Reshaping an antibody against mannose-6-phosphate isomerase

The target, a bacterial mannose-6-phosphate isomerase: MSEKTPLEAGYGAGIIEDVRPWGKFRRFPHGDAGSIKIITVEPGGRLSLQFHDGRAEFWVVLDAGLEITVGDRVWLAAPNEEVVIPRRVPHRLRNVGRAAARILEIWIGRSAESDIVRLSDDYGRK

The starting antibody Fv: VH: EVQLVQSGAEVKKPGASVKVSCKASGYTFDDYAIHWVRQAPGQGLEWIGGIFPEIGKPFYRRKFQGRVTMTADTSTSTVYMELSSLRSEDTAVYYCARIDRKYRGGFGYWGQGTLVTVSS VL: DVQVTQSPSSLSASVGDRVTITCRSSQSVSIRYNLSTLSWYLHKPGKAPQLLIYEISNRASGVPDRFSGSGSGTDFTLTISSLQPEDFATYYCQQKDWEPSTFGQGTKVEIK

Here is the predicted structure of the unmutated complex.
């Protein structure tokens, strides 16, 4: 079973939104991030179900059309939705829309690619 | 139509094992975990555990760790729950369940239940 | 492990009564960031459990609007605004985190 820790449960509380006369910015916690990616999923694309021992992840949904799996929860995510991916919890993205869709992924904690447990791969036969 | 169809009732002696099946249809089997929930006579619902069929990874409530084994057969879209070292307290109706994507983690789909009776 | 306690354990009520069932969790429910959720189920003998309320306050499809859910933090309520004869059953709340789910012990509603 995945383990809840202060890091995973509290990452969102560290996000700062600062309002200025010209607009605002959102600042995500720094110093914990080992990698920041924008993942683009083509229509019909489905990433492998995977989990990581050494890191959690924080996702910001950029476009409509993404089905998100975190553990046994599966849902259609809205743009601007924010999601915590705890360590050791299986997760996946699938694009069920008609256009390419993106998500911002921030790694929390250890960020080596060697931490990926990849058990299925819809594209592994290429 | 999502359907979860379970195997029939079982009668077992203390110390034996039971293996209950849950055949899924109406969706892509690998897309969702299947959970197991039981209700003993006069008791409430009790979550036992579940399995992610795509990766074959089970997860169990600590109480059942060491006595329960869950497996998935992708070729038949069937999940199995085996409970060993049965005791009279394991007499219950056992349900498989799946979340409904519309309900954000709520179990929207249930099997019909399998009565397991443990008696001498 | 999360502990989920319902109150009352049982109650008797007449058709037309307003019924309130409470659920208290040892850990706060936080739906933000998909951290956790809370659901309500109805269970009748011989039938599978039926989802009534998901994510604290939303009715599942086909659930009559006499059923409503509310609450935040650790305290949650299921309300049946006008009890009907088909509503006698046992009701369960369920907290689901990233980890295994926990059902409350149940509340039996008897029609009197």
């Amino acid at each position: 079973m995945s383990e809840k820790t202060p890091l995973e449960a509290g990452y969102g509380a560290g996000i700062i939104e600062d309002v200025r006369p010209w607009g605002k910015f959102r600042r995500f916690p720094h110093g914990d991030a080992g990698s920041i990616k924008i993942i683009t999923v083509e229509p019909g694309g489905r990433l492998s179900l995977q989990f990581h021992d050494g890191r959690a992840e924080f996702w910001v949904v950029l476009d409509a059309g993404l089905e998100i799996t975190v553990g046994d929860r599966v849902w259609l995510a809205a743009p601007n939705e924010e999601v915590v991916i705890p360590r050791r919890v299986p997760h996946r993205l699938r694009n069920v829309g008609r256009a390419a869709a993106r998500i911002l992924e921030i790694w929390i904690g250890r960020s080596a690619e060697s931490d990926i447990v990849r058990l299925s791969d819809d594209y592994g036969r290429k | 139509e999502v359907q979860l169809v379970q195997s029939g009732a079982e009668v077992k002696k203390p110390g034996a094992s039971v293996k209950v099946s849950c055949k899924a249809s109406g969706y892509t089997f690998d897309d969702y975990a299947i959970h197991w929930v039981r209700q003993a006579p006069g008791q409430g619902l009790e979550w036992i555990g579940g399995i992610f069929p795509e990766i074959g990874k089970p997860f169990y409530r600590r109480k059942f760790q060491g006595r329960v084994t869950m497996t998935a057969d992708t070729s038949t879209s069937t999940v199995y729950m085996e409970l060993s070292s049965l005791r009279s307290e394991d007499t219950a109706v056992y349900y498989c369940a799946r979340i409904d994507r519309k309900y954000r983690g709520g179990f929207g789909y249930w099997g019909q239940g399998t009565l397991v009776t443990v008696s001498s | 492990d999360v502990q989920v306690t319902q109150s009352p354990s049982s109650l008797s009520a007449s058709v037309g009564d307003r019924v309130t069932i409470t659920c208290r969790s040892s850990q706060s429910v936080s739906i933000r960031y998909n951290l956790s959720t809370l659901s309500w189920y109805l269970h009748k003998p011989g039938k599978a459990p039926q989802l009534l309320i998901y994510e604290i306050s939303n009715r599942a499809s086909g659930v009559p609007d006499r059923f409503s859910g509310s609450g935040s933090g650790t305290d949650f309520t299921l309300t049946i605004s006008s009890l009907q004869p088909e509503d006698f059953a046992t009701y369960y709340c369920q907290q689901k985190d990233w980890e295994p789910s926990t059902f409350g012990q149940g509340t039996k509603v008897e029609i009197k």

The site centres on the target's Asp72, Arg73 and Val74, flanked by a basic patch (Arg46, Arg92, Arg94) and a nonpolar stretch (Val84, Pro86, Val89). Antibody residues are marked heavy or light, all others are the target's, and numbering runs sequentially along each chain. Every structure and effect on binding described here comes from calculation, not experiment.

1. What happens with phenylalanine in place of light Tyr33, glycine in place of light Asn34 and tyrosine in place of light Trp98? Predicted affinity falls sharply. Originally, light Tyr33 pairs backbones with Val84, light Asn34 touches Arg73 and Trp75, and light Trp98 covers Pro86 and Val89. The variant cannot be placed reliably, though glycine may loosen the loop holding the first two.

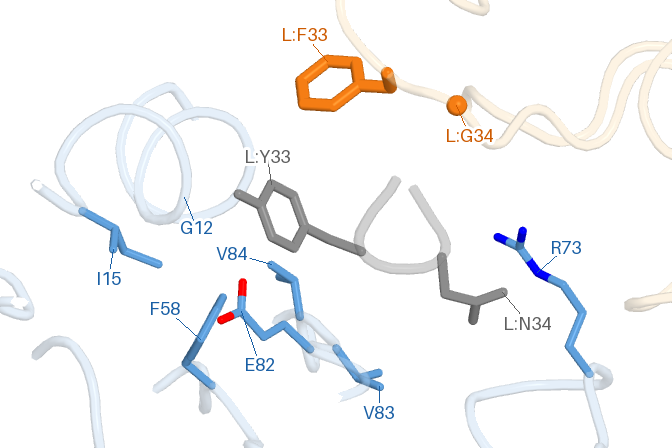
Light Phe33 and Gly34 overlaid on the earlier pose near target Phe58, Arg73 and Val84, with old side chains gray, new ones orange and target residues blue. Each close-up shows one of several predicted models, with close polar atoms joined by dashes; the text goes by what most predictions agree on, which may be fewer bonds.

2. How about valine in place of heavy Ile55, tyrosine in place of light Leu35 and glutamine in place of light Trp98? The calculation strongly disfavors them. The original residues meet nonpolar partners, including Leu49, Val84 and Pro86 respectively. That fit may be disturbed, but no dependable structure confirms it.

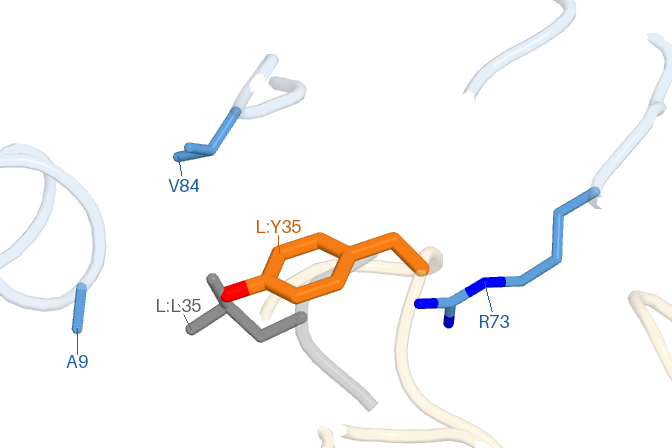
Tyrosine in place of light Leu35, overlaid on the earlier pose near Ala9, Arg73 and Val84.

3. What follows from asparagine in place of light Ser28 and tyrosine in place of light Pro100? Computed binding goes up, and this variant becomes the current lead. Neither position touches the target consistently before or after, so direct contacts do not explain the gain. The antibody does shift, bringing light Glu99 against Asp72.

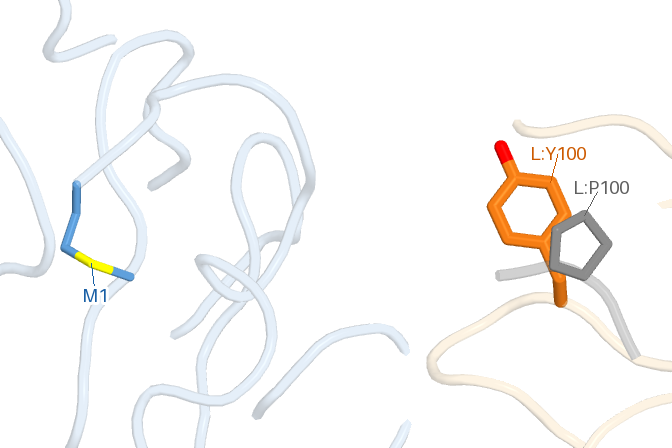
Tyrosine in place of light Pro100, shown with target Met1.

4. How does the current lead respond to glycine in place of heavy Ala33, tryptophan in place of heavy Arg101 and histidine in place of light Asn34? Computed binding goes down steeply. Beforehand, heavy Ala33 touches Asp72, heavy Arg101 forms a salt bridge with Glu67, and light Asn34 hydrogen-bonds to Arg73. The new contacts are uncertain, but neutral tryptophan cannot keep that bridge.

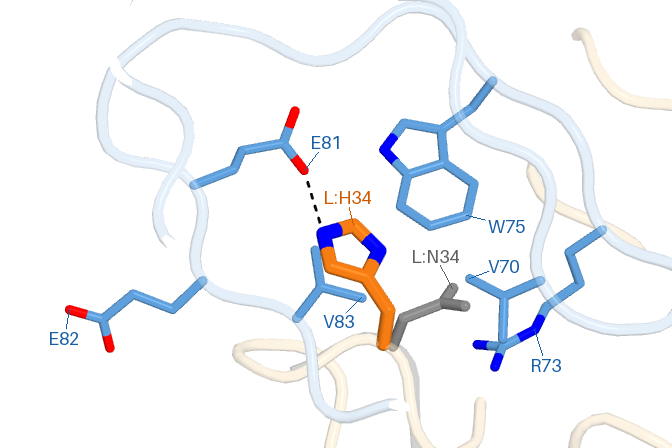
Histidine in place of light Asn34, near Arg73, Trp75 and Glu81.

5. And phenylalanine in place of heavy Glu54, tryptophan in place of heavy Arg101 and tyrosine in place of light Asn34? This variant is also strongly disfavored. It removes the charges that pair with Arg46, Arg92 and Glu67, and adds bulk beside Arg73. Either could hurt, and no trustworthy pose emerges to distinguish them.

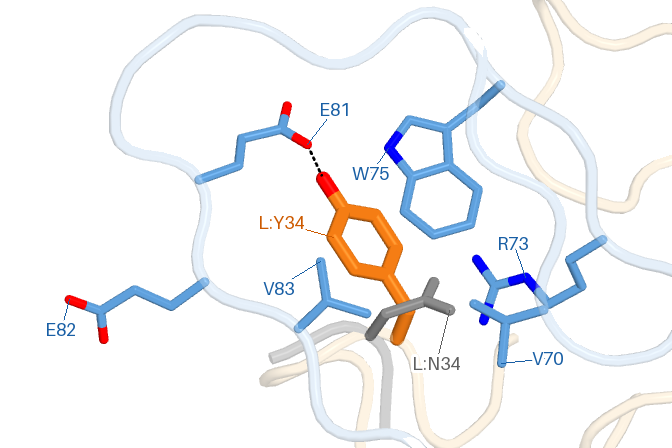
Tyrosine in place of light Asn34, near Arg73, Trp75 and Val83.

6. What comes of tyrosine in place of heavy Asp31, threonine in place of heavy Ile99 and methionine in place of light Asp97? Predicted affinity rises, and all three changes are kept. Heavy Tyr31 trades salt bridges with the basic patch for packing against Arg46 and Arg94, whose flat charged groups suit aromatic rings. Heavy Thr99 exchanges contact with Val74 for a hydrogen bond to the Asp72 backbone. Light Met97 reaches Leu119 and Tyr123, whereas aspartate only grazes Arg73. Any of these could supply the gain.

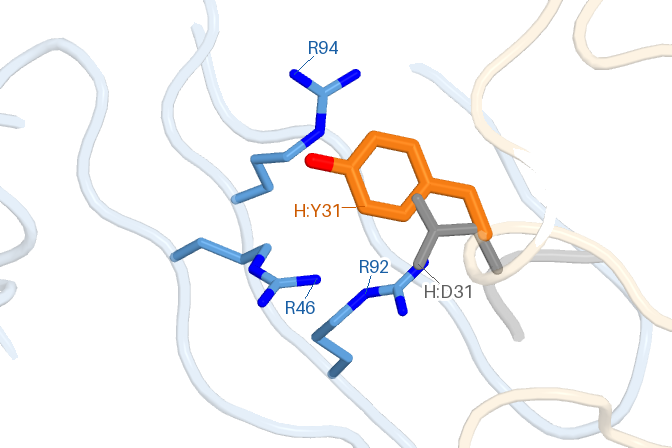
Tyrosine in place of heavy Asp31, beside Arg46, Arg92 and Arg94.

7. What about tyrosine in place of both heavy Glu54 and light Arg32, with valine in place of heavy Gly105? Predicted affinity falls a long way. Heavy Glu54 normally bonds to Arg92 and the Leu49 backbone, while the other two scarcely reach the target. Crowding is plausible, although the variant's placement is unresolved.

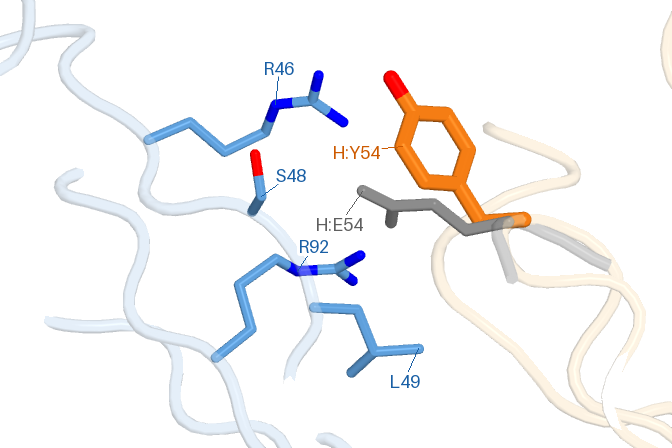
Tyrosine in place of heavy Glu54, overlaid on the earlier pose near Arg46, Leu49 and Arg92.

8. How does tyrosine fare in place of both light Thr37 and light Lys96? The calculation heavily disfavors it. In the current lead, light Thr37 rests against Arg73 and light Lys96 forms a salt bridge with Asp72. With no reliable new structure, lost charge pairing and excess bulk remain likely suspects.

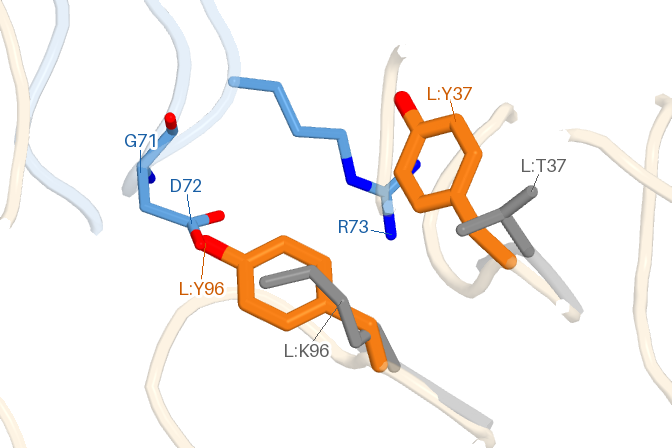
Light Tyr37 and light Tyr96 overlaid on the earlier pose near Gly71, Asp72 and Arg73.

9. What results from threonine in place of heavy Glu54, aspartate in place of light Thr37 and histidine in place of light Glu99? Computed binding holds roughly level, and the current lead stays. Salt bridges to Arg92 and Arg125 disappear, and contact with Leu49 and Arg73 thins. In the shifted pose, however, heavy Tyr31 hydrogen-bonds to Arg46 and light Tyr33 reaches Ile15, perhaps compensating. The heavy Glu54 bridge thus appears dispensable in this setting.

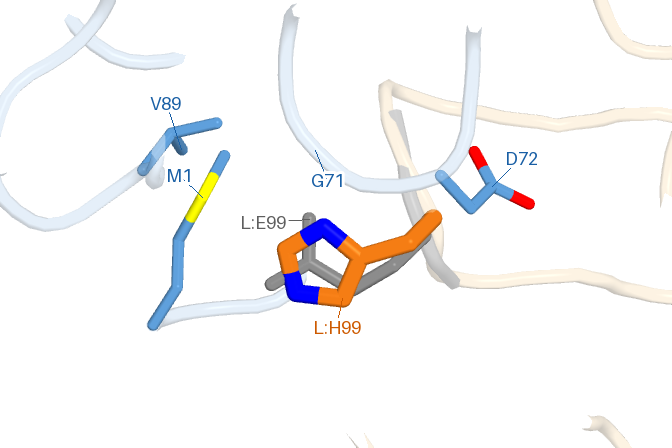
Histidine in place of light Glu99 near Gly71, Asp72 and Val89, with the old antibody overlaid on the new pose.

10. What do leucine in place of heavy Gly105 and valine in place of light Tyr33 do? They send computed binding far down. Heavy Gly105 only brushes Arg73, while light Tyr33 lies across Phe58, Glu82 and Val84. Valine may be too short for that surface, or leucine too large for its own spot; the model settles on no clear arrangement.

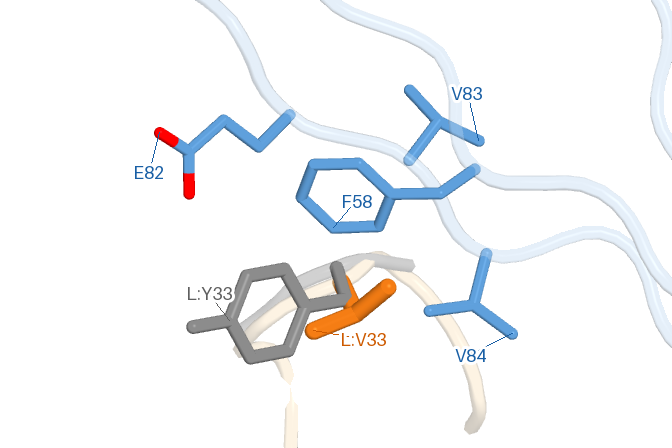
Valine in place of light Tyr33, overlaid on the earlier pose near Phe58, Glu82 and Val84.

11. What is the effect of methionine in place of heavy Glu54, isoleucine in place of light Met97 and phenylalanine in place of light Trp98? A large fall in predicted affinity follows. Heavy Met54 loses hold of Leu49 and Arg92, and heavy Phe52 and heavy Ile55 also leave Leu49. Light Ile97 gives up Leu119 and Tyr123, and light Phe98 retains only Pro86. Nonpolar character alone seems insufficient without suitable reach and shape.

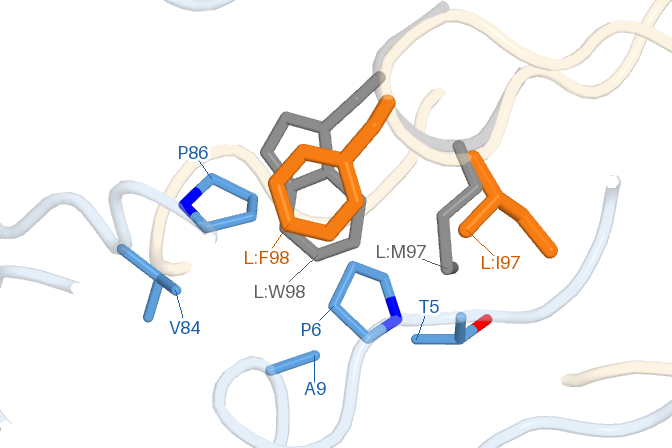
Light Phe98 and light Ile97 with Ala9, Val84 and Pro86, the old antibody overlaid on the new pose.

12. How do glutamine in place of heavy Phe52 and isoleucine in place of heavy Arg101 compare? Computed binding goes down. Heavy Gln52 keeps Leu49 but loses Gly71 and Pro90. Heavy Ile101 still touches Glu67, Val74 and Trp75, but lacks the salt bridge and the Leu76 contact. These losses apparently outweigh any relief from repulsion near Arg94.

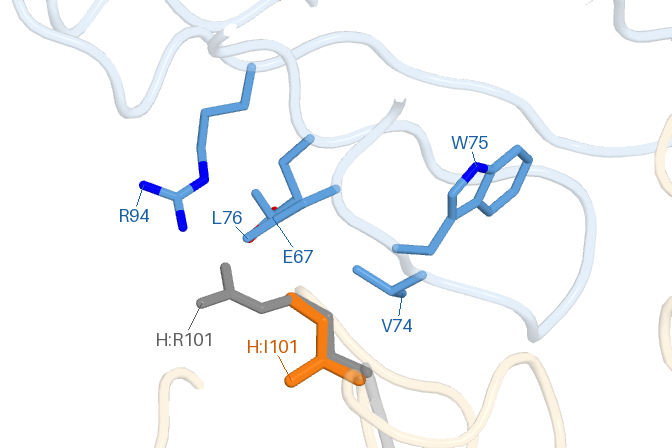
Isoleucine in place of heavy Arg101, near Glu67, Val74, Trp75 and Leu76.

13. What does tyrosine in place of light Trp98 do alone? It is favored by the calculation and joins the current lead. The smaller ring gives up Leu119 but still covers Val70, Pro86 and Val89, and a new hydrogen bond to the Val84 backbone probably explains the gain. This suggests the first variant suffers from its other changes, though its background differs.

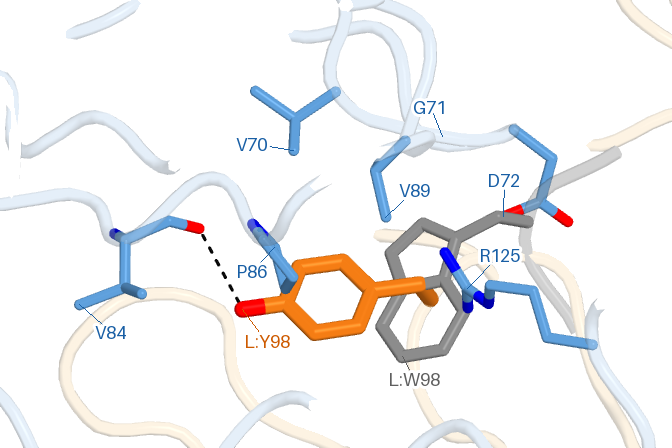
Tyrosine in place of light Trp98, among Val70, Val84, Pro86 and Val89.

14. What happens with tryptophan in place of heavy Tyr31, tyrosine in place of light Arg32 and glutamate in place of light Tyr100? Predicted affinity falls. Heavy Trp31 adds contact with Val74 and a hydrogen bond to Glu67, while light position 32 remains marginal. But light Tyr100 by now rests on Tyr123 and Arg125, and glutamate holds neither. As the pose shifts, heavy Ile55 leaves Pro90 and heavy Arg101 leaves Val74 and Trp75, so scattered losses seem to outweigh a local gain.

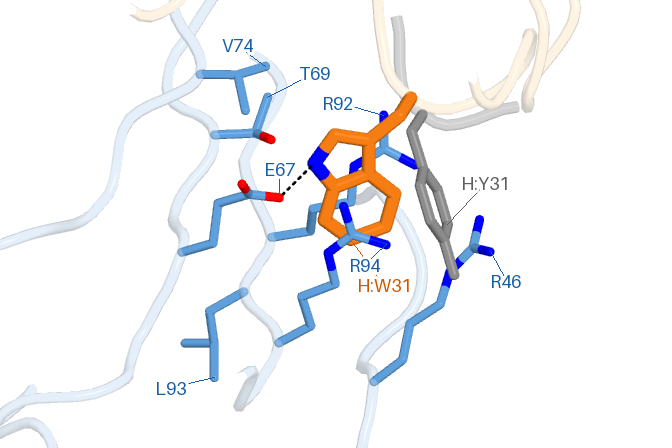
Tryptophan in place of heavy Tyr31, near Arg46, Glu67, Val74, Arg92 and Arg94.

The best design is variant 13, which also carries the changes of variants 3 and 6: VH: EVQLVQSGAEVKKPGASVKVSCKASGYTFDYYAIHWVRQAPGQGLEWIGGIFPEIGKPFYRRKFQGRVTMTADTSTSTVYMELSSLRSEDTAVYYCARTDRKYRGGFGYWGQGTLVTVSS VL: DVQVTQSPSSLSASVGDRVTITCRSSQNVSIRYNLSTLSWYLHKPGKAPQLLIYEISNRASGVPDRFSGSGSGTDFTLTISSLQPEDFATYYCQQKMYEYSTFGQGTKVEIK

Its predicted binding is far better than the starting antibody's, and its interface is modelled with moderate confidence.

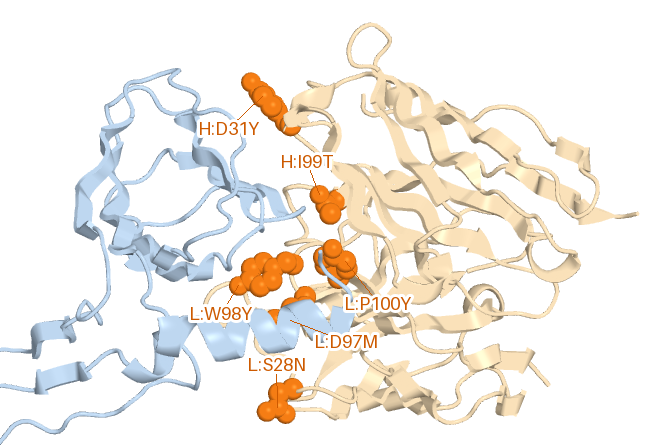
The final complex, with the target pale blue, the antibody pale orange and changed side chains as orange spheres.

Against this target, the predictions favor polar partners at the centre: heavy His35, heavy Thr99 and light Lys96 around Asp72, and light Asn34 at Arg73. Nearby, long, positive heavy Arg101 spans Val74 to Leu76 and pairs with Glu67. The flanks take rings and nonpolar chains: heavy Tyr31 on the arginines, heavy Phe52 and heavy Ile55 on Leu49 and Pro90, light Tyr33 on Phe58 and Val84, and light Met97 and light Tyr100 on Tyr123. Light position 98 prefers tyrosine, which both packs and hydrogen-bonds, the only preference isolated by a single change.

The calculation disfavors combinations that enlarge heavy Gly105, put large nonpolar or aromatic residues at heavy position 54, replace light Tyr33 or light Asn34, or remove the positive charges facing Glu67 and Asp72.